User: Which surface of the target does this minibinder cover? The target is UPF0298 protein BH2594 from Halalkalibacterium halodurans.

Target sequence: MLTSNRQGMAVYLTSLKFARQLRRFGYVHYVSKKMRYVVLYCNEEAVQTTMEKLQSFHFVKDVQLSMRPYVQTEFQNAKPDKAKEYDYKMGL

Starting binder: SRAMARKYARSLAELALENEREGLDSEEERTQFAIDSFEEAREELSPSDFRLMLRESRRLLGPRKFERLFRAYLAA

This is the structural model for those sequences.
């Protein structure tokens, strides 16, 4: 039985019309229309590979590790956190 | 730049093929992604770099799939 942490990433896009392409790379936690970024979570073990892959796409301007604390999970499928809650909490 | 043209082509082709293989989106969504990618490349690249991007995209996608997607872009 393995326990793994999830790590968040802020993925800045050239346009939000590309945001749906991110769904296969992690759990979409939040989409900021104003700032044109998407917050994704994936397992900590996959973070580096995922960041490198995302940065290879023409529509990704930058990828930054999220300041959110790590979320420890155990064989967990993604559970939605409310995107509005995150945006509201961060003051975006 | 020529490196950016190749990046556009590689990015478009890799995602178009991966999305089709995995079946996670519709044909319309895959076509729209290609249209959006061609539009951005047209806006950001010089005419010669854009032609390079098209040539590379055709090589990576194959002529039949490229022609279908590019015609959709021209019609949009």
């Amino acid at each position: 039985m393995l326990t793994s942490n999830r790590q968040g990433m802020a993925v800045y896009l050239t346009s939000l019309k590309f945001a749906r392409q991110l769904r296969r790379f992690g759990y979409v936690h939040y989409v900021s229309k104003k700032m044109r970024y998407v917050v994704l979570y994936c397992n900590e073990e996959a973070v580096q590979t995922t960041m490198e892959k995302l940065q290879s796409f023409h529509f990704v301007k930058d990828v930054q590790l999220s300041m959110r604390p790590y979320v420890q999970t155990e064989f967990q499928n993604a559970k939605p956190d409310k995107a509005k809650e995150y945006d509201y909490k961060m003051g975006l | 730049s020529r490196a950016m043209a190749r990046k556009y082509a590689r990015s478009l082709a890799e995602l178009a093929l991966e999305n089709e293989r995995e079946g996670l989106d519709s044909e319309e969504e895959r076509t729209q992604f290609a249209i959006d990618s061609f539009e951005e490349a047209r806006e950001e690249l010089s005419p010669s770099d854009f032609r390079l991007m098209l040539r590379e995209s055709r090589r990576l996608l194959g002529p039949r799939k490229f022609e279908r997607l590019f015609r959709a872009y021209l019609a949009a």

Model: It covers an aromatic patch formed by target Phe18, Phe25, Phe57, His58 and Phe59, bordered by lysines and arginines. The 76-residue binder meets it with helices 1 and 2 and their connecting loop. All structures and binding effects here are computed, and only experiments could confirm them.

User: What happens with Y8L in binder helix 1 and S37M in helix 2?

Model: Predicted affinity decreases sharply. Binder Leu8 still rests against target His58, but Met37 trades serine's hydrogen bond to that histidine for packing against it and target Phe18. Losing a small polar group may be costly, though either edit could be responsible.

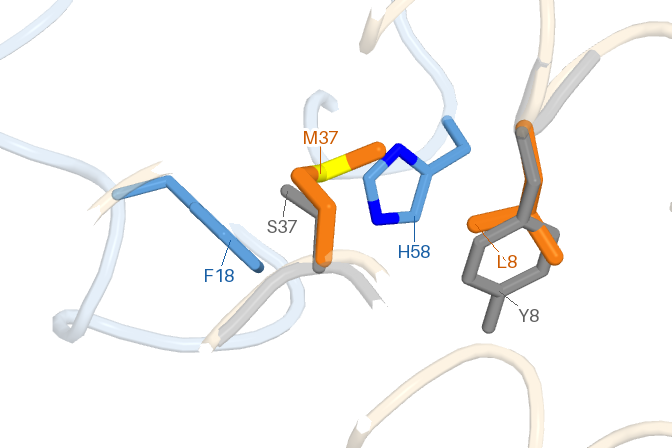
S37M and Y8L near target Phe18 and His58, with the old binder overlaid on the new pose, old side chains gray, new ones orange and target residues blue. Here and below, any dashes link polar atoms that lie close in one sampled model; the text follows the consensus of the predictions, so the two can differ.

User: What about K7A with N19D, both in helix 1?

Model: The pair is predicted to impair binding severely. Originally, binder Lys7 hydrogen-bonds to the backbone of target Gln55, and binder Asn19 to target Gln21 and Arg24. The variant cannot be placed reliably, so loss of those bonds is only a possible explanation.

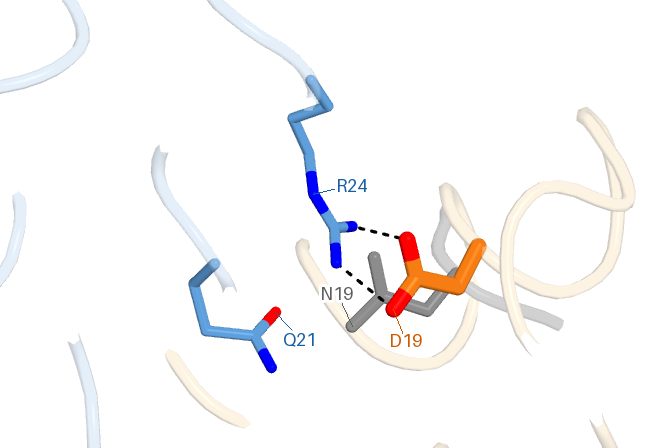
N19D with target Gln21 and Arg24.

User: And R2E, early in helix 1?

Model: Predicted affinity is essentially unchanged. Neither side chain touches the target consistently, which may explain why reversing the charge matters little.

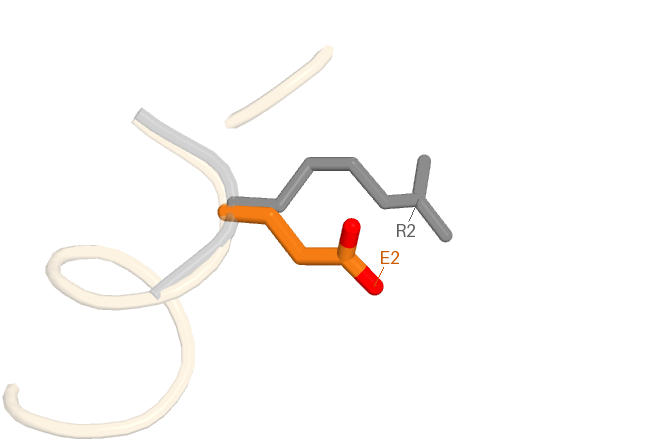
R2E, with no target residue close enough to draw.

User: How does E22D with E40I fare?

Model: It underperforms in silico. Binder Asp22 keeps the salt bridge to target Arg24. In helix 2, Ile40 lies against the aromatic patch but cannot make glutamate's hydrogen bonds to target Thr14 and His58. Binder Asn19 also loses its hydrogen bonds, so the added packing may not repay the polar losses.

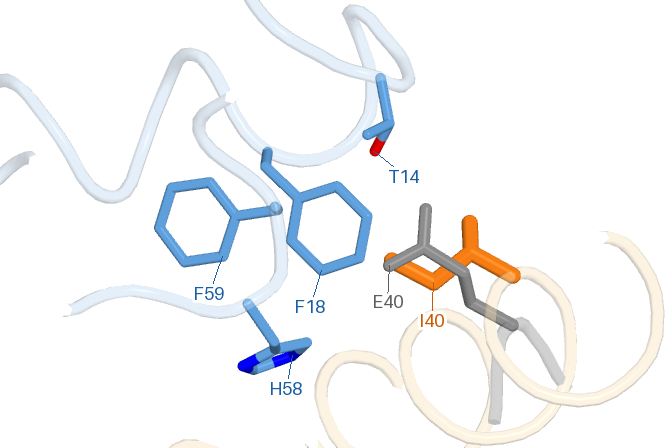
E40I with target Thr14, Phe18, His58 and Phe59.

User: What does E44K do in helix 2?

Model: The predicted effect is neutral. Neither glutamate nor lysine has a lasting target partner here, and the starting design remains the current lead.

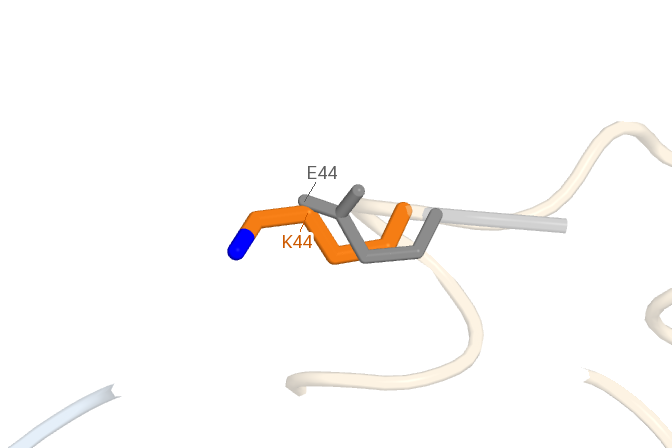
E44K, with no target residue within drawing range.

User: And A16V in helix 1 with L69F in helix 4?

Model: Predicted affinity increases, and this variant becomes the current lead. Neither position steadily touches the target before or after, so contacts do not explain the gain. Larger hydrophobic side chains might firm up the binder's fold, but their separate contributions are unknown.

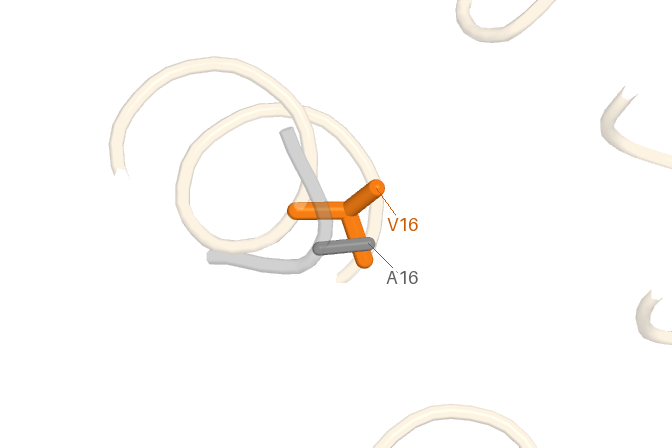
A16V, with no target residue near enough to show.

User: What comes of L15I in helix 1?

Model: It is predicted to boost binding and joins the current lead. Binder Ile15 keeps leucine's contacts with target Phe57 and Phe59 while exchanging target Phe25 for Gln21. Both side chains suit an aromatic surface, and the exchange alone does not clearly explain the gain.

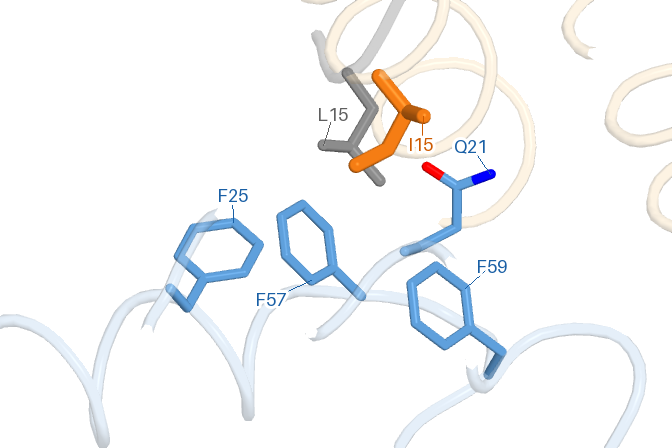
L15I with target Gln21, Phe25, Phe57 and Phe59.

User: How about K7V?

Model: Predicted binding holds about level, so the edit is not kept. Binder Lys7 bonds to the backbone of target Gln55 and lies along target Ser56, Phe57 and His58. Valine retains only the histidine contact, suggesting that the hydrogen bond is dispensable.

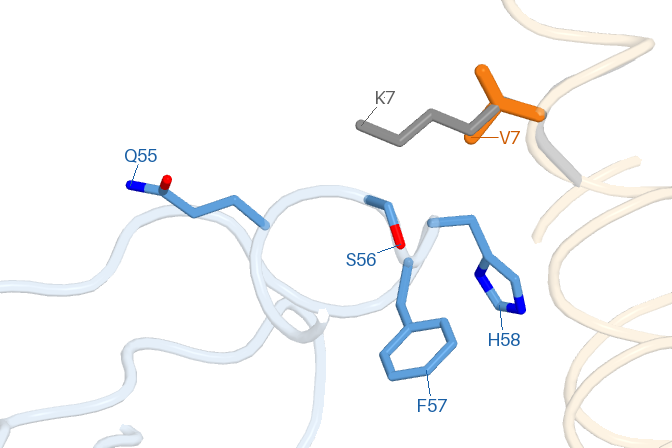
K7V with target Gln55, Ser56, Phe57 and His58.

User: What does R2E do on the current lead?

Model: The predicted effect is slightly negative. The position still has no steady target contact. Elsewhere, salt bridges form to target Lys17 and Lys53 while some contacts with target Gln21 and Arg24 disappear, leaving no clear cause.

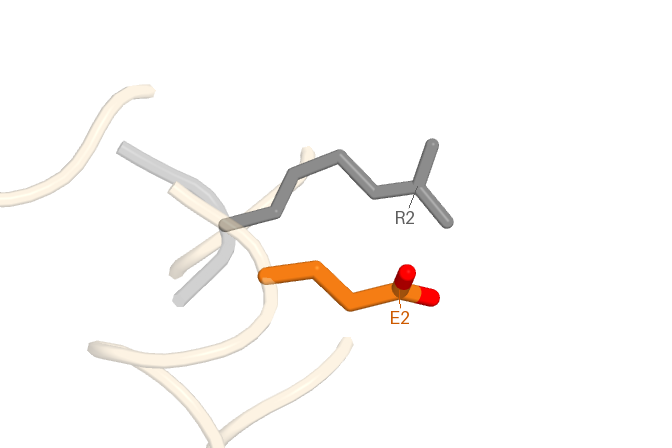
R2E, without any target residue close enough to appear.

User: And I15L with A76Q at the binder's end?

Model: Predicted affinity stays much the same, and neither edit carries forward. Binder Leu15 regains target Phe25, while binder Gln76, like alanine, has no steady partner. Isoleucine's earlier advantage may therefore depend on the surrounding sequence.

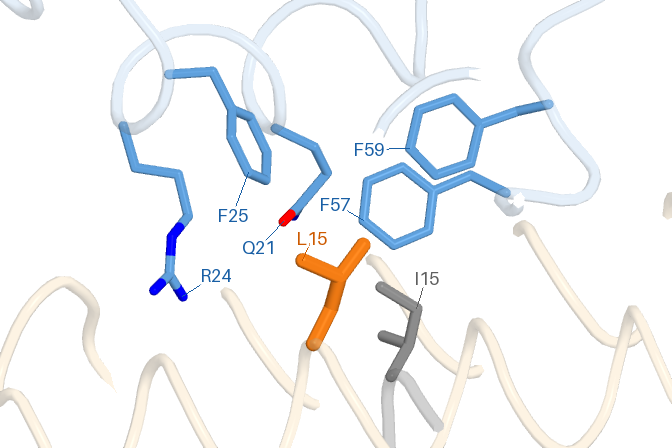
I15L with target Gln21, Arg24, Phe25, Phe57 and Phe59.

User: What about S11D in helix 1 with E40Y?

Model: Together they are predicted to diminish binding. Binder Asp11 keeps serine's hydrogen bond to the target backbone at His58 but loses the one at Ser56. Binder Tyr40 still bonds to target Thr14, yet only leans against target His58. Poorer hydrogen bonding around this loop is a plausible cause, with neither edit isolated.

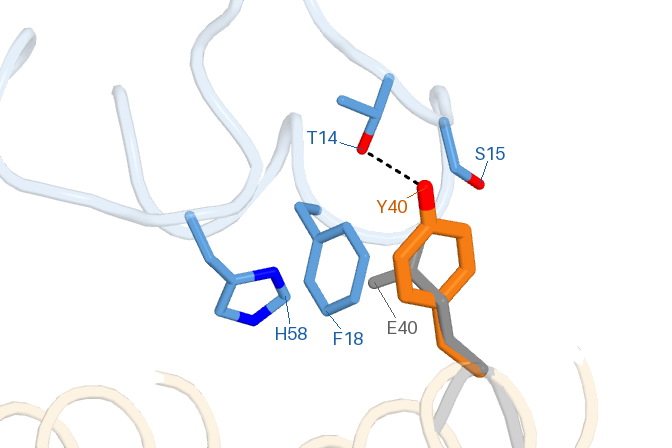
E40Y with target Thr14, Ser15, Phe18 and His58, the old binder overlaid on the new pose.

User: How does N19G fare in helix 1?

Model: It outperforms the current lead in silico and replaces it. Asparagine's hydrogen bonds to target Gln21 and Arg24 vanish, and glycine only grazes the arginine. However, target Arg24 now lies against binder Ile15, bonds to its backbone, and pairs with binder Asp25 instead of Glu22. Removing the side chain may give the arginine room to settle against the helix.

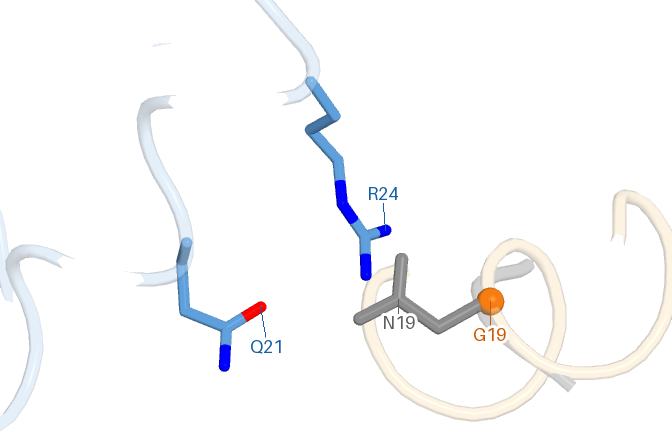
N19G with target Gln21 and Arg24.

User: And G19N with L24F in the connecting loop?

Model: There is little predicted change, so the current lead stands. Binder Asn19 recovers its hydrogen bonds, while binder Ile15 loses target Arg24. Binder Phe24 keeps leucine's contact with that arginine and adds packing and a backbone hydrogen bond to target Arg23. Gains and losses may cancel.

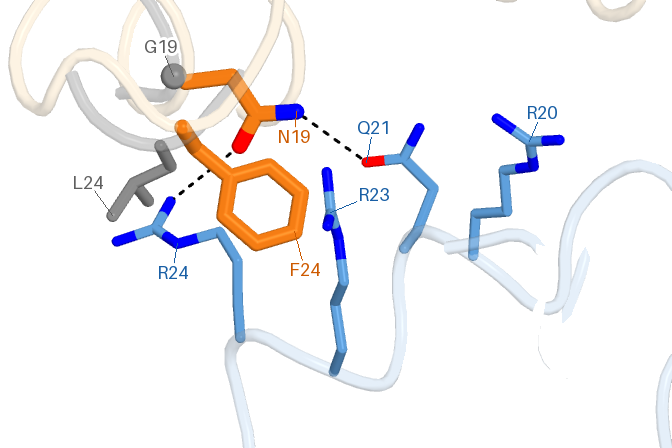
L24F and G19N with target Arg20, Gln21, Arg23 and Arg24.

User: What do F33L and D36T do in helix 2?

Model: The predicted effect is strongly negative. Binder Leu33 still touches target Phe18 and Gln21 but, unlike phenylalanine, misses target Phe59. Binder Thr36 preserves the packing against target Lys17 and Phe18 while removing a negative charge beside the lysine. The lost ring, the lost charge or both could matter.

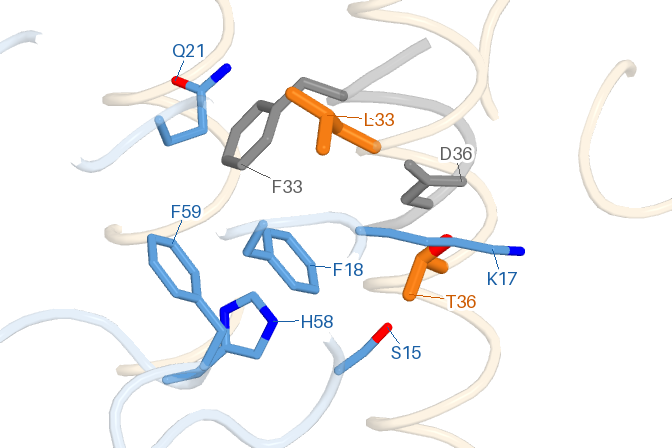
F33L and D36T with target Ser15, Lys17, Phe18, Gln21, His58 and Phe59.

User: How about I15L with E39K in helix 2?

Model: The variant ties with the current lead in silico and is not adopted. Binder Leu15 adds contacts with target Gln21 and Phe25, while binder Lys39 gives up glutamate's salt bridge to target Lys17. That bridge may be expendable, or the extra packing may offset its loss.

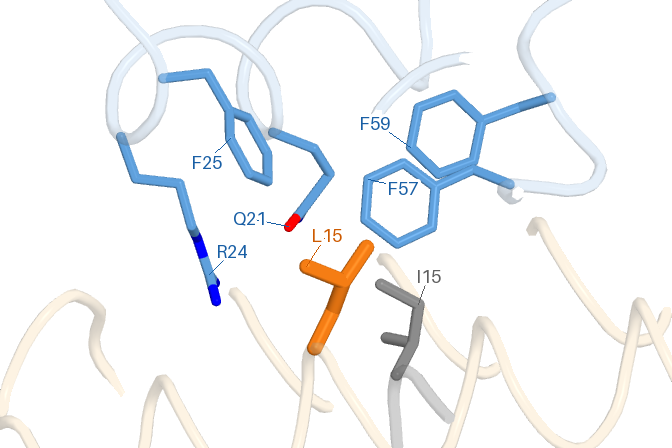
I15L among target Gln21, Arg24, Phe25, Phe57 and Phe59.

User: And E29Y with F33I, both in helix 2?

Model: Predicted affinity decreases steeply. In the current lead, binder Glu29 pairs with target Arg20 and Arg23, and binder Phe33 spans target Phe18, Gln21 and Phe59. The edits remove a complementary charge and a broad ring, but no dependable arrangement emerges to show which matters.

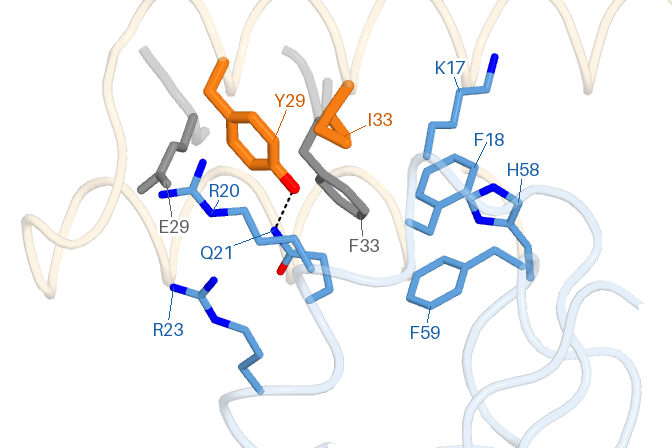
F33I and E29Y with target Lys17, Phe18, Arg20, Gln21, Arg23, His58 and Phe59.

User: What happens with E18Q in helix 1 and S37Y?

Model: They are predicted to impair binding greatly. Binder Glu18 normally forms a salt bridge with target Arg24, and binder Ser37 a hydrogen bond with target His58. Glutamine lacks the charge and tyrosine may crowd the histidine, though the modelled complex is too uncertain to confirm either cause.

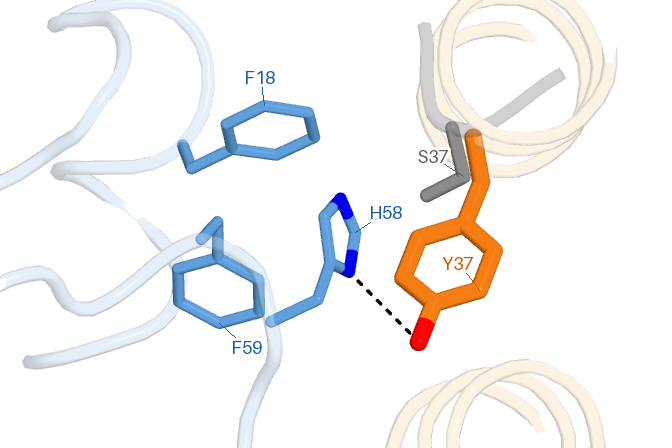
S37Y with target Phe18, His58 and Phe59.

User: What about K7A alone?

Model: It underperforms by a wide margin in silico. Alanine loses lysine's contacts with target Gln55, Ser56 and Phe57 and scarcely reaches target His58. Since valine is tolerated on an earlier lead, the likely requirement is enough bulk to cover the histidine, more than charge or a hydrogen bond.

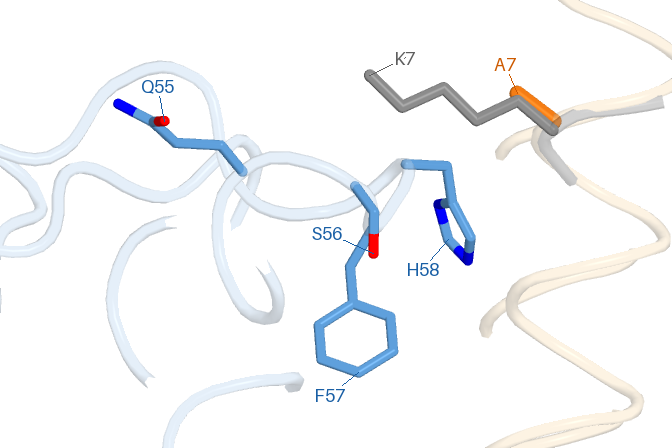
K7A with target Gln55, Ser56, Phe57 and His58.

User: Which design comes out best overall?

Model: The variant carrying L15I, A16V, N19G and L69F is predicted to bind far better than the start, with a confidently modelled interface.

Final binder: SRAMARKYARSLAEIVLEGEREGLDSEEERTQFAIDSFEEAREELSPSDFRLMLRESRRLLGPRKFERFFRAYLAA

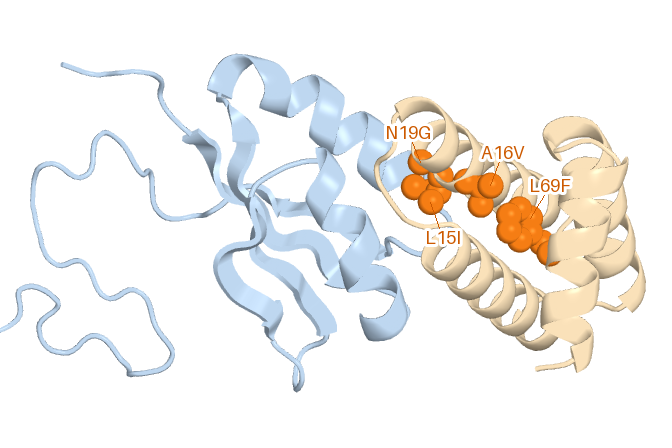
The whole final complex, with the target pale blue, the binder pale orange and side chains that differ from the start as orange spheres.

User: What does this target want from a binder?

Model: The predictions favor hydrophobic cover for the aromatic patch, from isoleucine or leucine at binder position 15 and phenylalanine at 33. Around target His58, they favor a side chain with some bulk at binder position 7, such as lysine or valine, and hydrogen bonds from binder Ser11, Ser37 and Glu40. Along the basic rim, binder Glu14, Glu18, Asp25 and Glu29 supply complementary charge, while binder Gly19 appears to make room for target Arg24. Away from the interface, binder Val16 and Phe69 are favored as a pair.

The predictions argue against alanine at binder position 7. They also disfavor large residues at 37, aliphatic replacements at 33, and isoleucine or tyrosine at 40, although those warnings rest on paired edits.